Engineer: The target is a UPF0113 domain-containing protein from a Candidatus Lokiarchaeota archaeon: MNTFRLINKIEKSIINNSLLKFSSEVFSYFKKKEYRFYIFINDEQRKSKFPLIYLVPYENSNILEEKLKSENVNTAGIYFGFIKKGMFHLSLEGAEFLRNQQILPNSNKITINEKGEKSILYGNDILKSVITKIPSKLKKDDLLAVFNQENEIIAIARATIDSSSFQNLKFNQKVAQNLVDKGYYLRRRQ

The starting design is a 91-residue minibinder: MRDFYIFIAEGGSDLSLQQRASALRYARRLLRLLPPDDAARVGRRIESARRILSDRRRAAARSPDGVVRLTDAELDRIEDAAAAVWRRLRR

Co-folded model of the target and the binder:
Amino acid sequence: MNTFRLINKIEKSIINNSLLKFSSEVFSYFKKKEYRFYIFINDEQRKSKFPLIYLVPYENSNILEEKLKSENVNTAGIYFGFIKKGMFHLSLEGAEFLRNQQILPNSNKITINEKGEKSILYGNDILKSVITKIPSKLKKDDLLAVFNQENEIIAIARATIDSSSFQNLKFNQKVAQNLVDKGYYLRRRQ
Amino acid sequence: MRDFYIFIAEGGSDLSLQQRASALRYARRLLRLLPPDDAARVGRRIESARRILSDRRRAAARSPDGVVRLTDAELDRIEDAAAAVWRRLRR
């Protein structure tokens, strides 16, 4: 049984805490009441799936609420992220949304070359050798949107180093852990 | 408005229409990494799948309820098209 509904108070606190830590500008953007947060919960017993967070424009909320009364809605709006172990995690589509709203911080962007892009598609972590652009103020555990040479977001990663350490790394050393990548969408069919 | 769709699938689905559109768009861009013959063949599959999704979005925009509906066969074609790029790249 699937549940698609507005977030509750606890879920709102989880999302807000993560957004505020990520960027005060992003947090403030959502106070403008242009979007509502919805949650999708898949209650399949054999597979543990994380709750998914969707953005629904306020103007479309009434139509969605009417459909939720009469139909089993799979998804609606913009996939923004998921909740895992009490924390909100931004999705690829969520990062793209923030970028489109011009509120994705430059301090959260790295750019990789074509070799790096191909490696990311296999689910591999990001090594120094493939990075063509890195923020000057990077801290360990920072969330990073990973861009290819075509200026597309192709992964979300977590920094494993500080920017002060970057120059001293060897080319084969890890700079960021691949958390989610677009290769997942391609690898789904075996 | 233009980023809002209600999606219903008969067999259930864990991916949104946004994710599927993103996957197809990215698969299309990856064609440049394939040999020309493969790129042409796989490219036609990707464009066919993108057209399915585009047609259903346009139909939803004209309907009173704004709902996008996809059959299992349509979902299979969309996912197969994206996966075709991967099968060529992993070689």

How does it sit?

Analyst: Every structure and effect on binding here is a computational judgement from a predicted complex, not a measurement. The binder's Y5 and F7 pair backbones with target G77, N74 and T75. Helix 1 lays Q19 and Y26 across target Y185 and L121. Helix 3 sets W86 among target L121, Y122, L186 and R187, while acidic binder residues meet target R188 and R189.

Engineer: Would D3G with F7L tighten or loosen the grip?

Analyst: Neither, by prediction, so the start remains the reference. Loop residue 3 stops touching target I78, while leucine in strand 1 keeps the backbone hydrogen bonds to target N74 and T75, which need no aromatic ring.

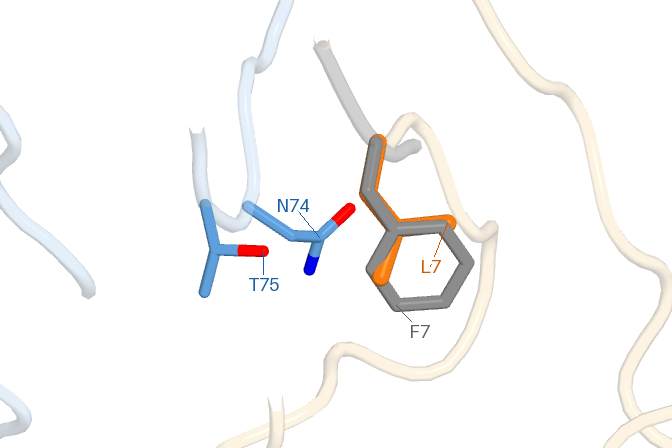
F7L beside target N74 and T75, with the old side chain gray, the new one orange and target residues blue. The close-ups each come from a single predicted structure, whose polar contacts are dashed; the description keeps to bonds found in a majority of the models.

Engineer: Does binding get worse or better with Q18D?

Analyst: Better, the prediction says, and it becomes the reference. This helix 1 residue keeps its hydrogen bond to the backbone of target Y79 but stops resting against target I78 and E93. A short carboxylate may suit that backbone site. Binder R2 also gains a salt bridge to target E59.

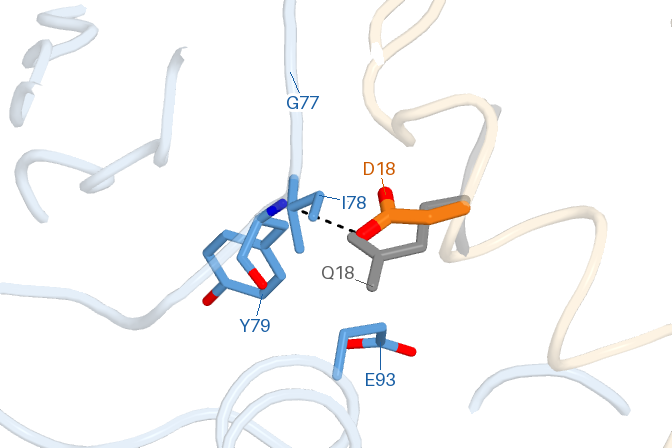
Q18D beside target G77, I78, Y79 and E93.

Engineer: With E79R, does the binder become less sticky?

Analyst: Yes, less sticky as modelled. The helix 3 glutamate lies against target R188 and R189, forming a salt bridge with the former; arginine contacts target Q190 instead. A positive charge probably sits poorly beside two arginines.

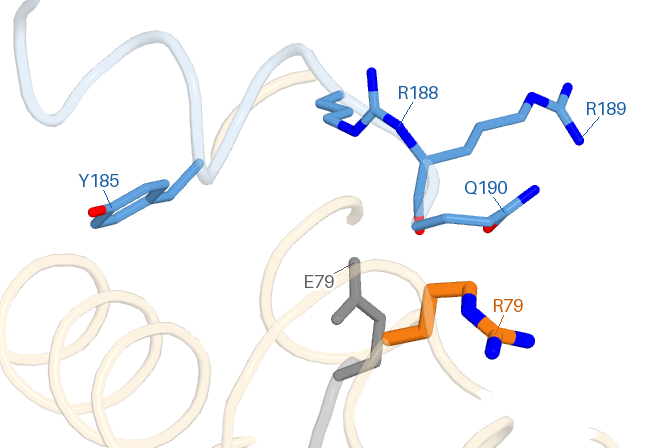
E79R beside target R188, R189 and Q190.

Engineer: Does S13N with W86L enhance affinity over the reference?

Analyst: No, predicted affinity is greatly diminished. Loop residue 13 only grazes target N74 either way. In helix 3, leucine gains a backbone hydrogen bond to target Y122 but loses target L121. Removing the broad indole is a plausible cause, though this round doesn't separate the edits.

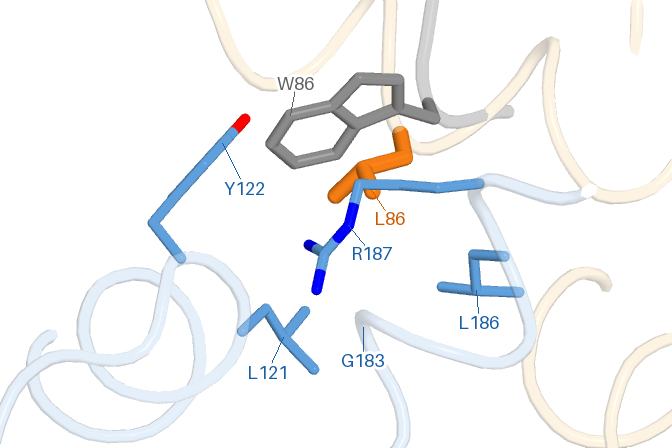
W86L among target L121, Y122, L186 and R187.

Engineer: How should R20P with W86F rank?

Analyst: Far below the reference in predicted binding. Phenylalanine keeps target L121 but loses target Y122, and binder Q19 loses its hydrogen bond to target Y185. Proline removes a positive charge near target R188 but may distort helix 1, so either edit could be responsible.

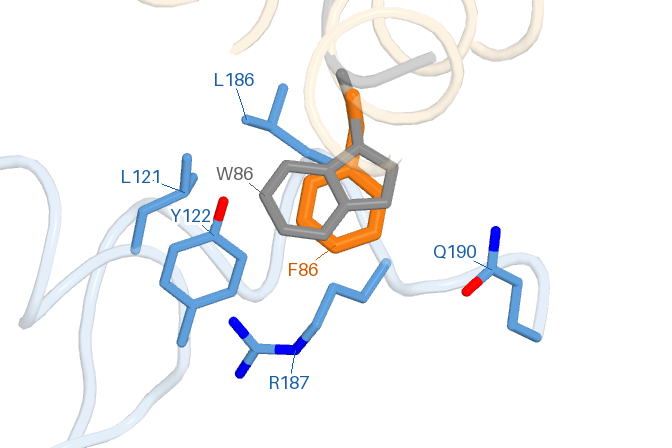
W86F among target L121, Y122, L186 and R187.

Engineer: Would A82M tighten or loosen the grip?

Analyst: Neither is expected, and the reference stays. Methionine reaches from helix 3 to target Y185, which alanine hardly meets, but binder E79 stops packing against target R188.

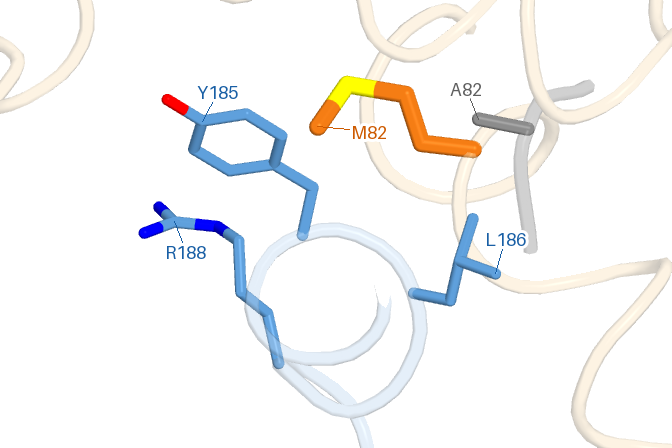
A82M beside target Y185, L186 and R188.

Engineer: Is binding worse or better with I6M and S16T?

Analyst: Much worse, as computed. Methionine in strand 1 still meets target L64, K67 and V73, and the loop threonine adds target Y79 to Y54 and T75. Binder D14 loses its salt bridge to target R188, but the contacts don't clearly explain so large a drop.

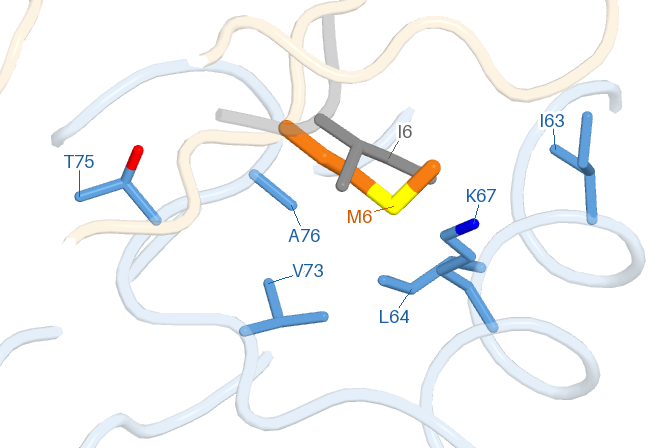
I6M beside target L64, K67 and V73.

Engineer: Do G66F and A82M make the binder less sticky?

Analyst: No, it is predicted to be stickier, and both join the reference. Phenylalanine gives a loop position with no lasting contact a hydrophobic partner in target I63, and methionine again meets target Y185. Since A82M alone changes little, the gain probably comes from G66F or the combination.

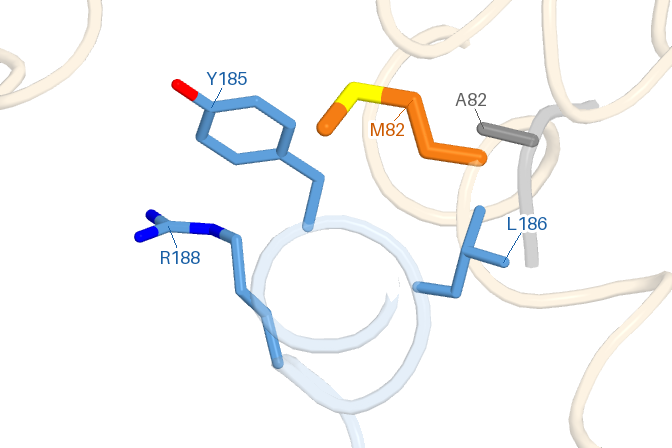
A82M beside target Y185, L186 and R188.

Engineer: Does D18R with E79L enhance affinity?

Analyst: No, computed affinity falls sharply. Arginine leans on target I78, which the aspartate only skims in this reference. Leucine touches target R188 but cannot keep glutamate's salt bridge, and binder D14 loses its bridge there too. Lost charge pairing may matter, but neither edit is isolated.

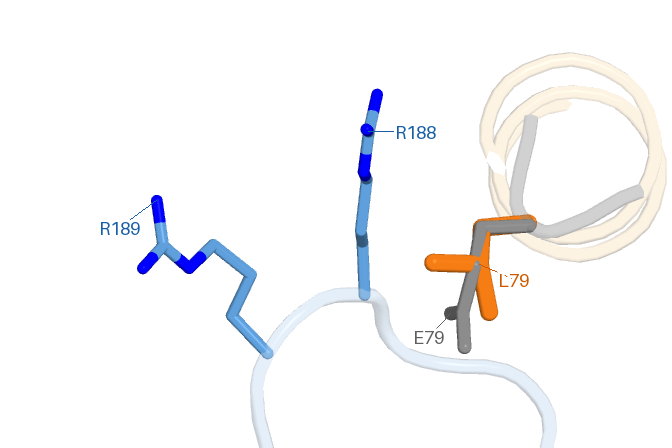
E79L beside target R188 and R189.

Engineer: Where does S22Y with R69H rank?

Analyst: Far below the reference, by prediction. In helix 1, serine's hydrogen bond to target K182 gives way to a bulky ring against target E93 and K182. In strand 2, histidine loses the salt bridge to target E71, along with the like charge near target K67. Either lost polar bond could contribute.

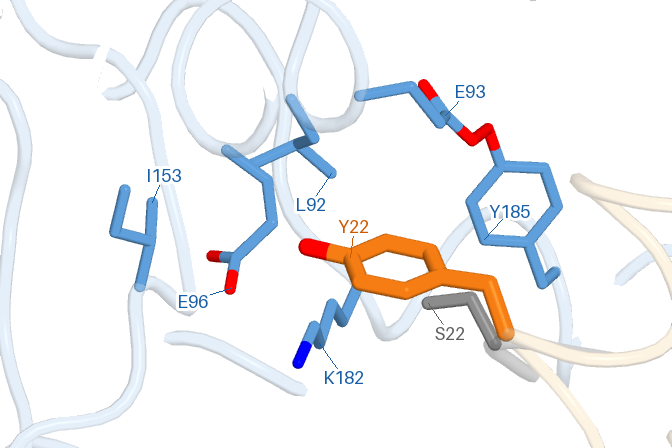
S22Y beside target E93 and K182.

Engineer: Would D14E tighten or loosen the grip?

Analyst: Neither, as modelled. The longer loop residue moves its salt bridge from target R188 to target K49, apparently an even trade, and isn't kept.

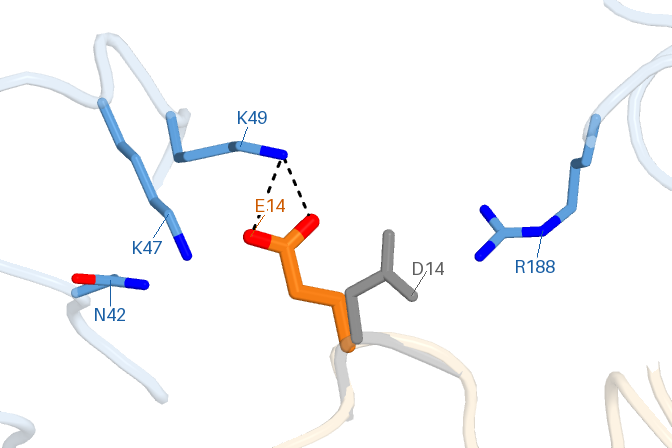
D14E beside target K49 and R188.

Engineer: Is binding worse or better with D14T and R90Q?

Analyst: Neither, in the prediction. Threonine trades the bridge to target R188 for contact with target F40 and L52 and a backbone hydrogen bond to target Y54. Residue 90, in the tail, still just brushes target Y122. That bridge therefore looks replaceable.

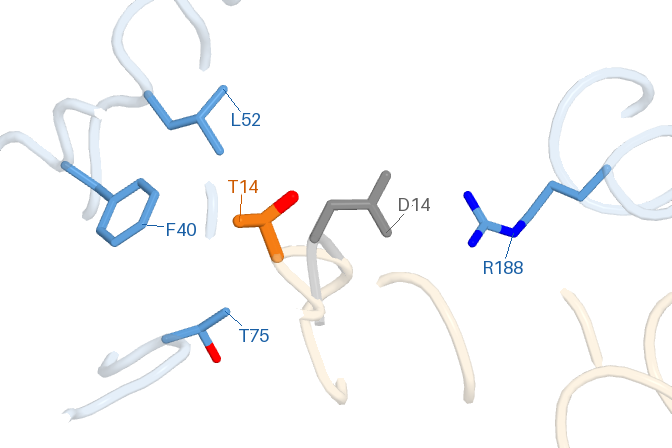
D14T beside target F40, L52 and R188.

Engineer: With Q19I and R32H, does the binder become less sticky?

Analyst: Yes, less sticky by prediction. Both sit in helix 1. Isoleucine stays against target Y79, E93 and Y185 but cannot hydrogen-bond to the last, and histidine gives up the salt bridge to target E117. This surface seems to reward polar partners, though the two losses can't be separated.

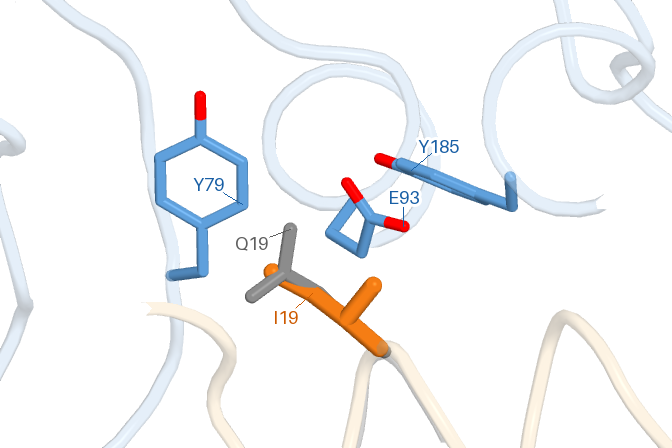
Q19I beside target Y79, E93 and Y185.

Engineer: Does F4Y with Y26R enhance affinity?

Analyst: No, modelled affinity is much diminished. Loop residue 4 loses target A76. In helix 1, arginine forms salt bridges to target E117 and E152 but leaves target I154 and K182. New charge pairs may not repay the lost ring packing, although F4Y could also contribute.

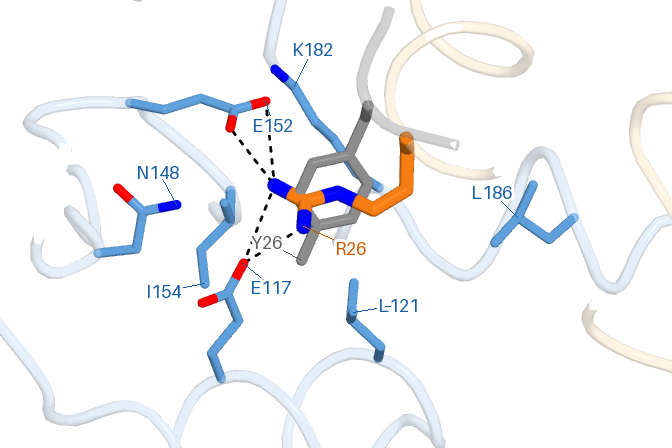
Y26R among target E117, L121, E152, I154 and K182.

Engineer: How should G12D with S13P rank?

Analyst: Above the reference in predicted binding, so both carry forward. Aspartate only grazes target N42 and N74, while proline settles against that N74. Binder D18 regains its hydrogen bond to the backbone of target Y79. Replacing glycine and adding proline may steady this loop, but neither earns the credit alone.

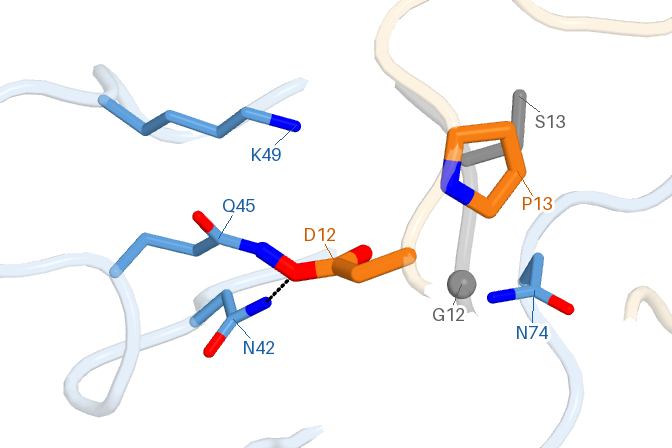
G12D and S13P beside target N42 and N74.

Engineer: Would F7L alone tighten or loosen the grip?

Analyst: Neither, as computed, so phenylalanine stays. Leucine loses packing against target T75 yet keeps the backbone bonds to target N74 and T75, again suggesting that the pairing matters more than the ring.

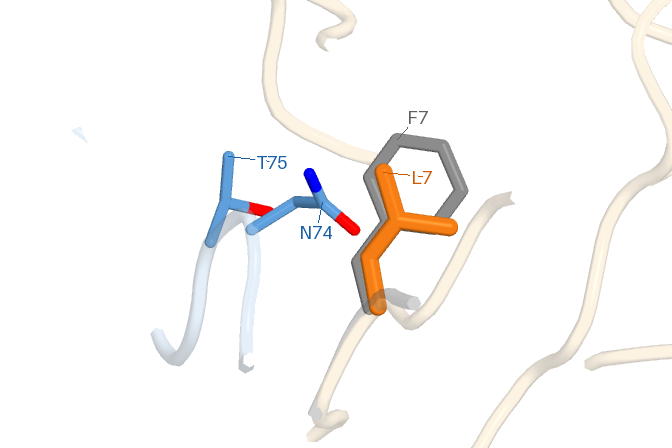
F7L beside target N74 and T75.

Engineer: Does binding get worse or better with R20Y?

Analyst: Neither is predicted, and the reference holds. Tyrosine removes a helix 1 positive charge near target R188 and scarcely touches that residue, so any repulsion there probably costs little.

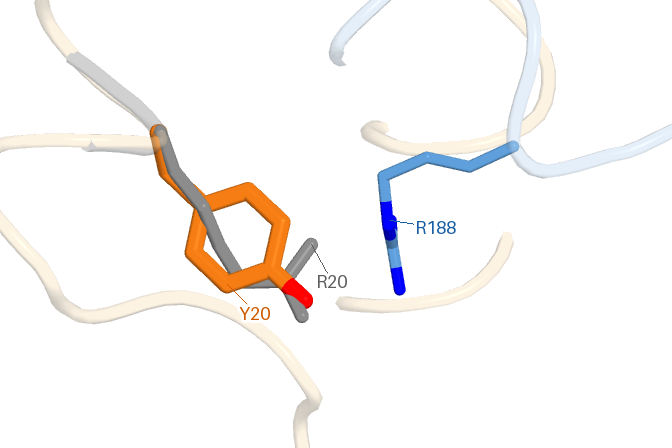
R20Y beside target R188.

Engineer: Which design is best overall?

Analyst: The one carrying G12D, S13P, Q18D, G66F and A82M. Its predicted binding is far better than the start's, and its interface is confidently modelled: MRDFYIFIAEGDPDLSLDQRASALRYARRLLRLLPPDDAARVGRRIESARRILSDRRRAAARSPDFVVRLTDAELDRIEDAMAAVWRRLRR

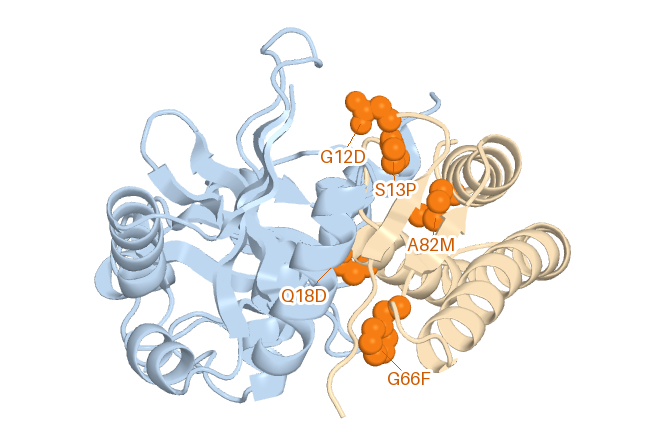
The final complex, with the target pale blue, the binder pale orange and side chains that differ from the start as orange spheres.

Engineer: What does this target want from a binder?

Analyst: The predictions favor backbone pairing with target N74, T75 and G77, with either phenylalanine or leucine at binder position 7. Nearby, they favor the binder's D12 and P13 together, and hydrophobic F66 against target I63, in company with M82.

On the binder's helices, they favor aspartate at 18 for the backbone of target Y79 and an acid at 79 facing target R188 and R189. Paired edits suggest keeping the large aromatics Y26 and W86 around target L121, the hydrogen bonds of Q19 and S22, and the salt bridges of R32 and R69, along with binder F4, I6 and S16.

Binder position 14 tolerates change, and 20 accepts tyrosine. The predictions argue against positive charge at 79 and, less directly, against smaller side chains at 86, proline within helix 1, and trading the polar bonds at 19, 22 or 79 for bulk.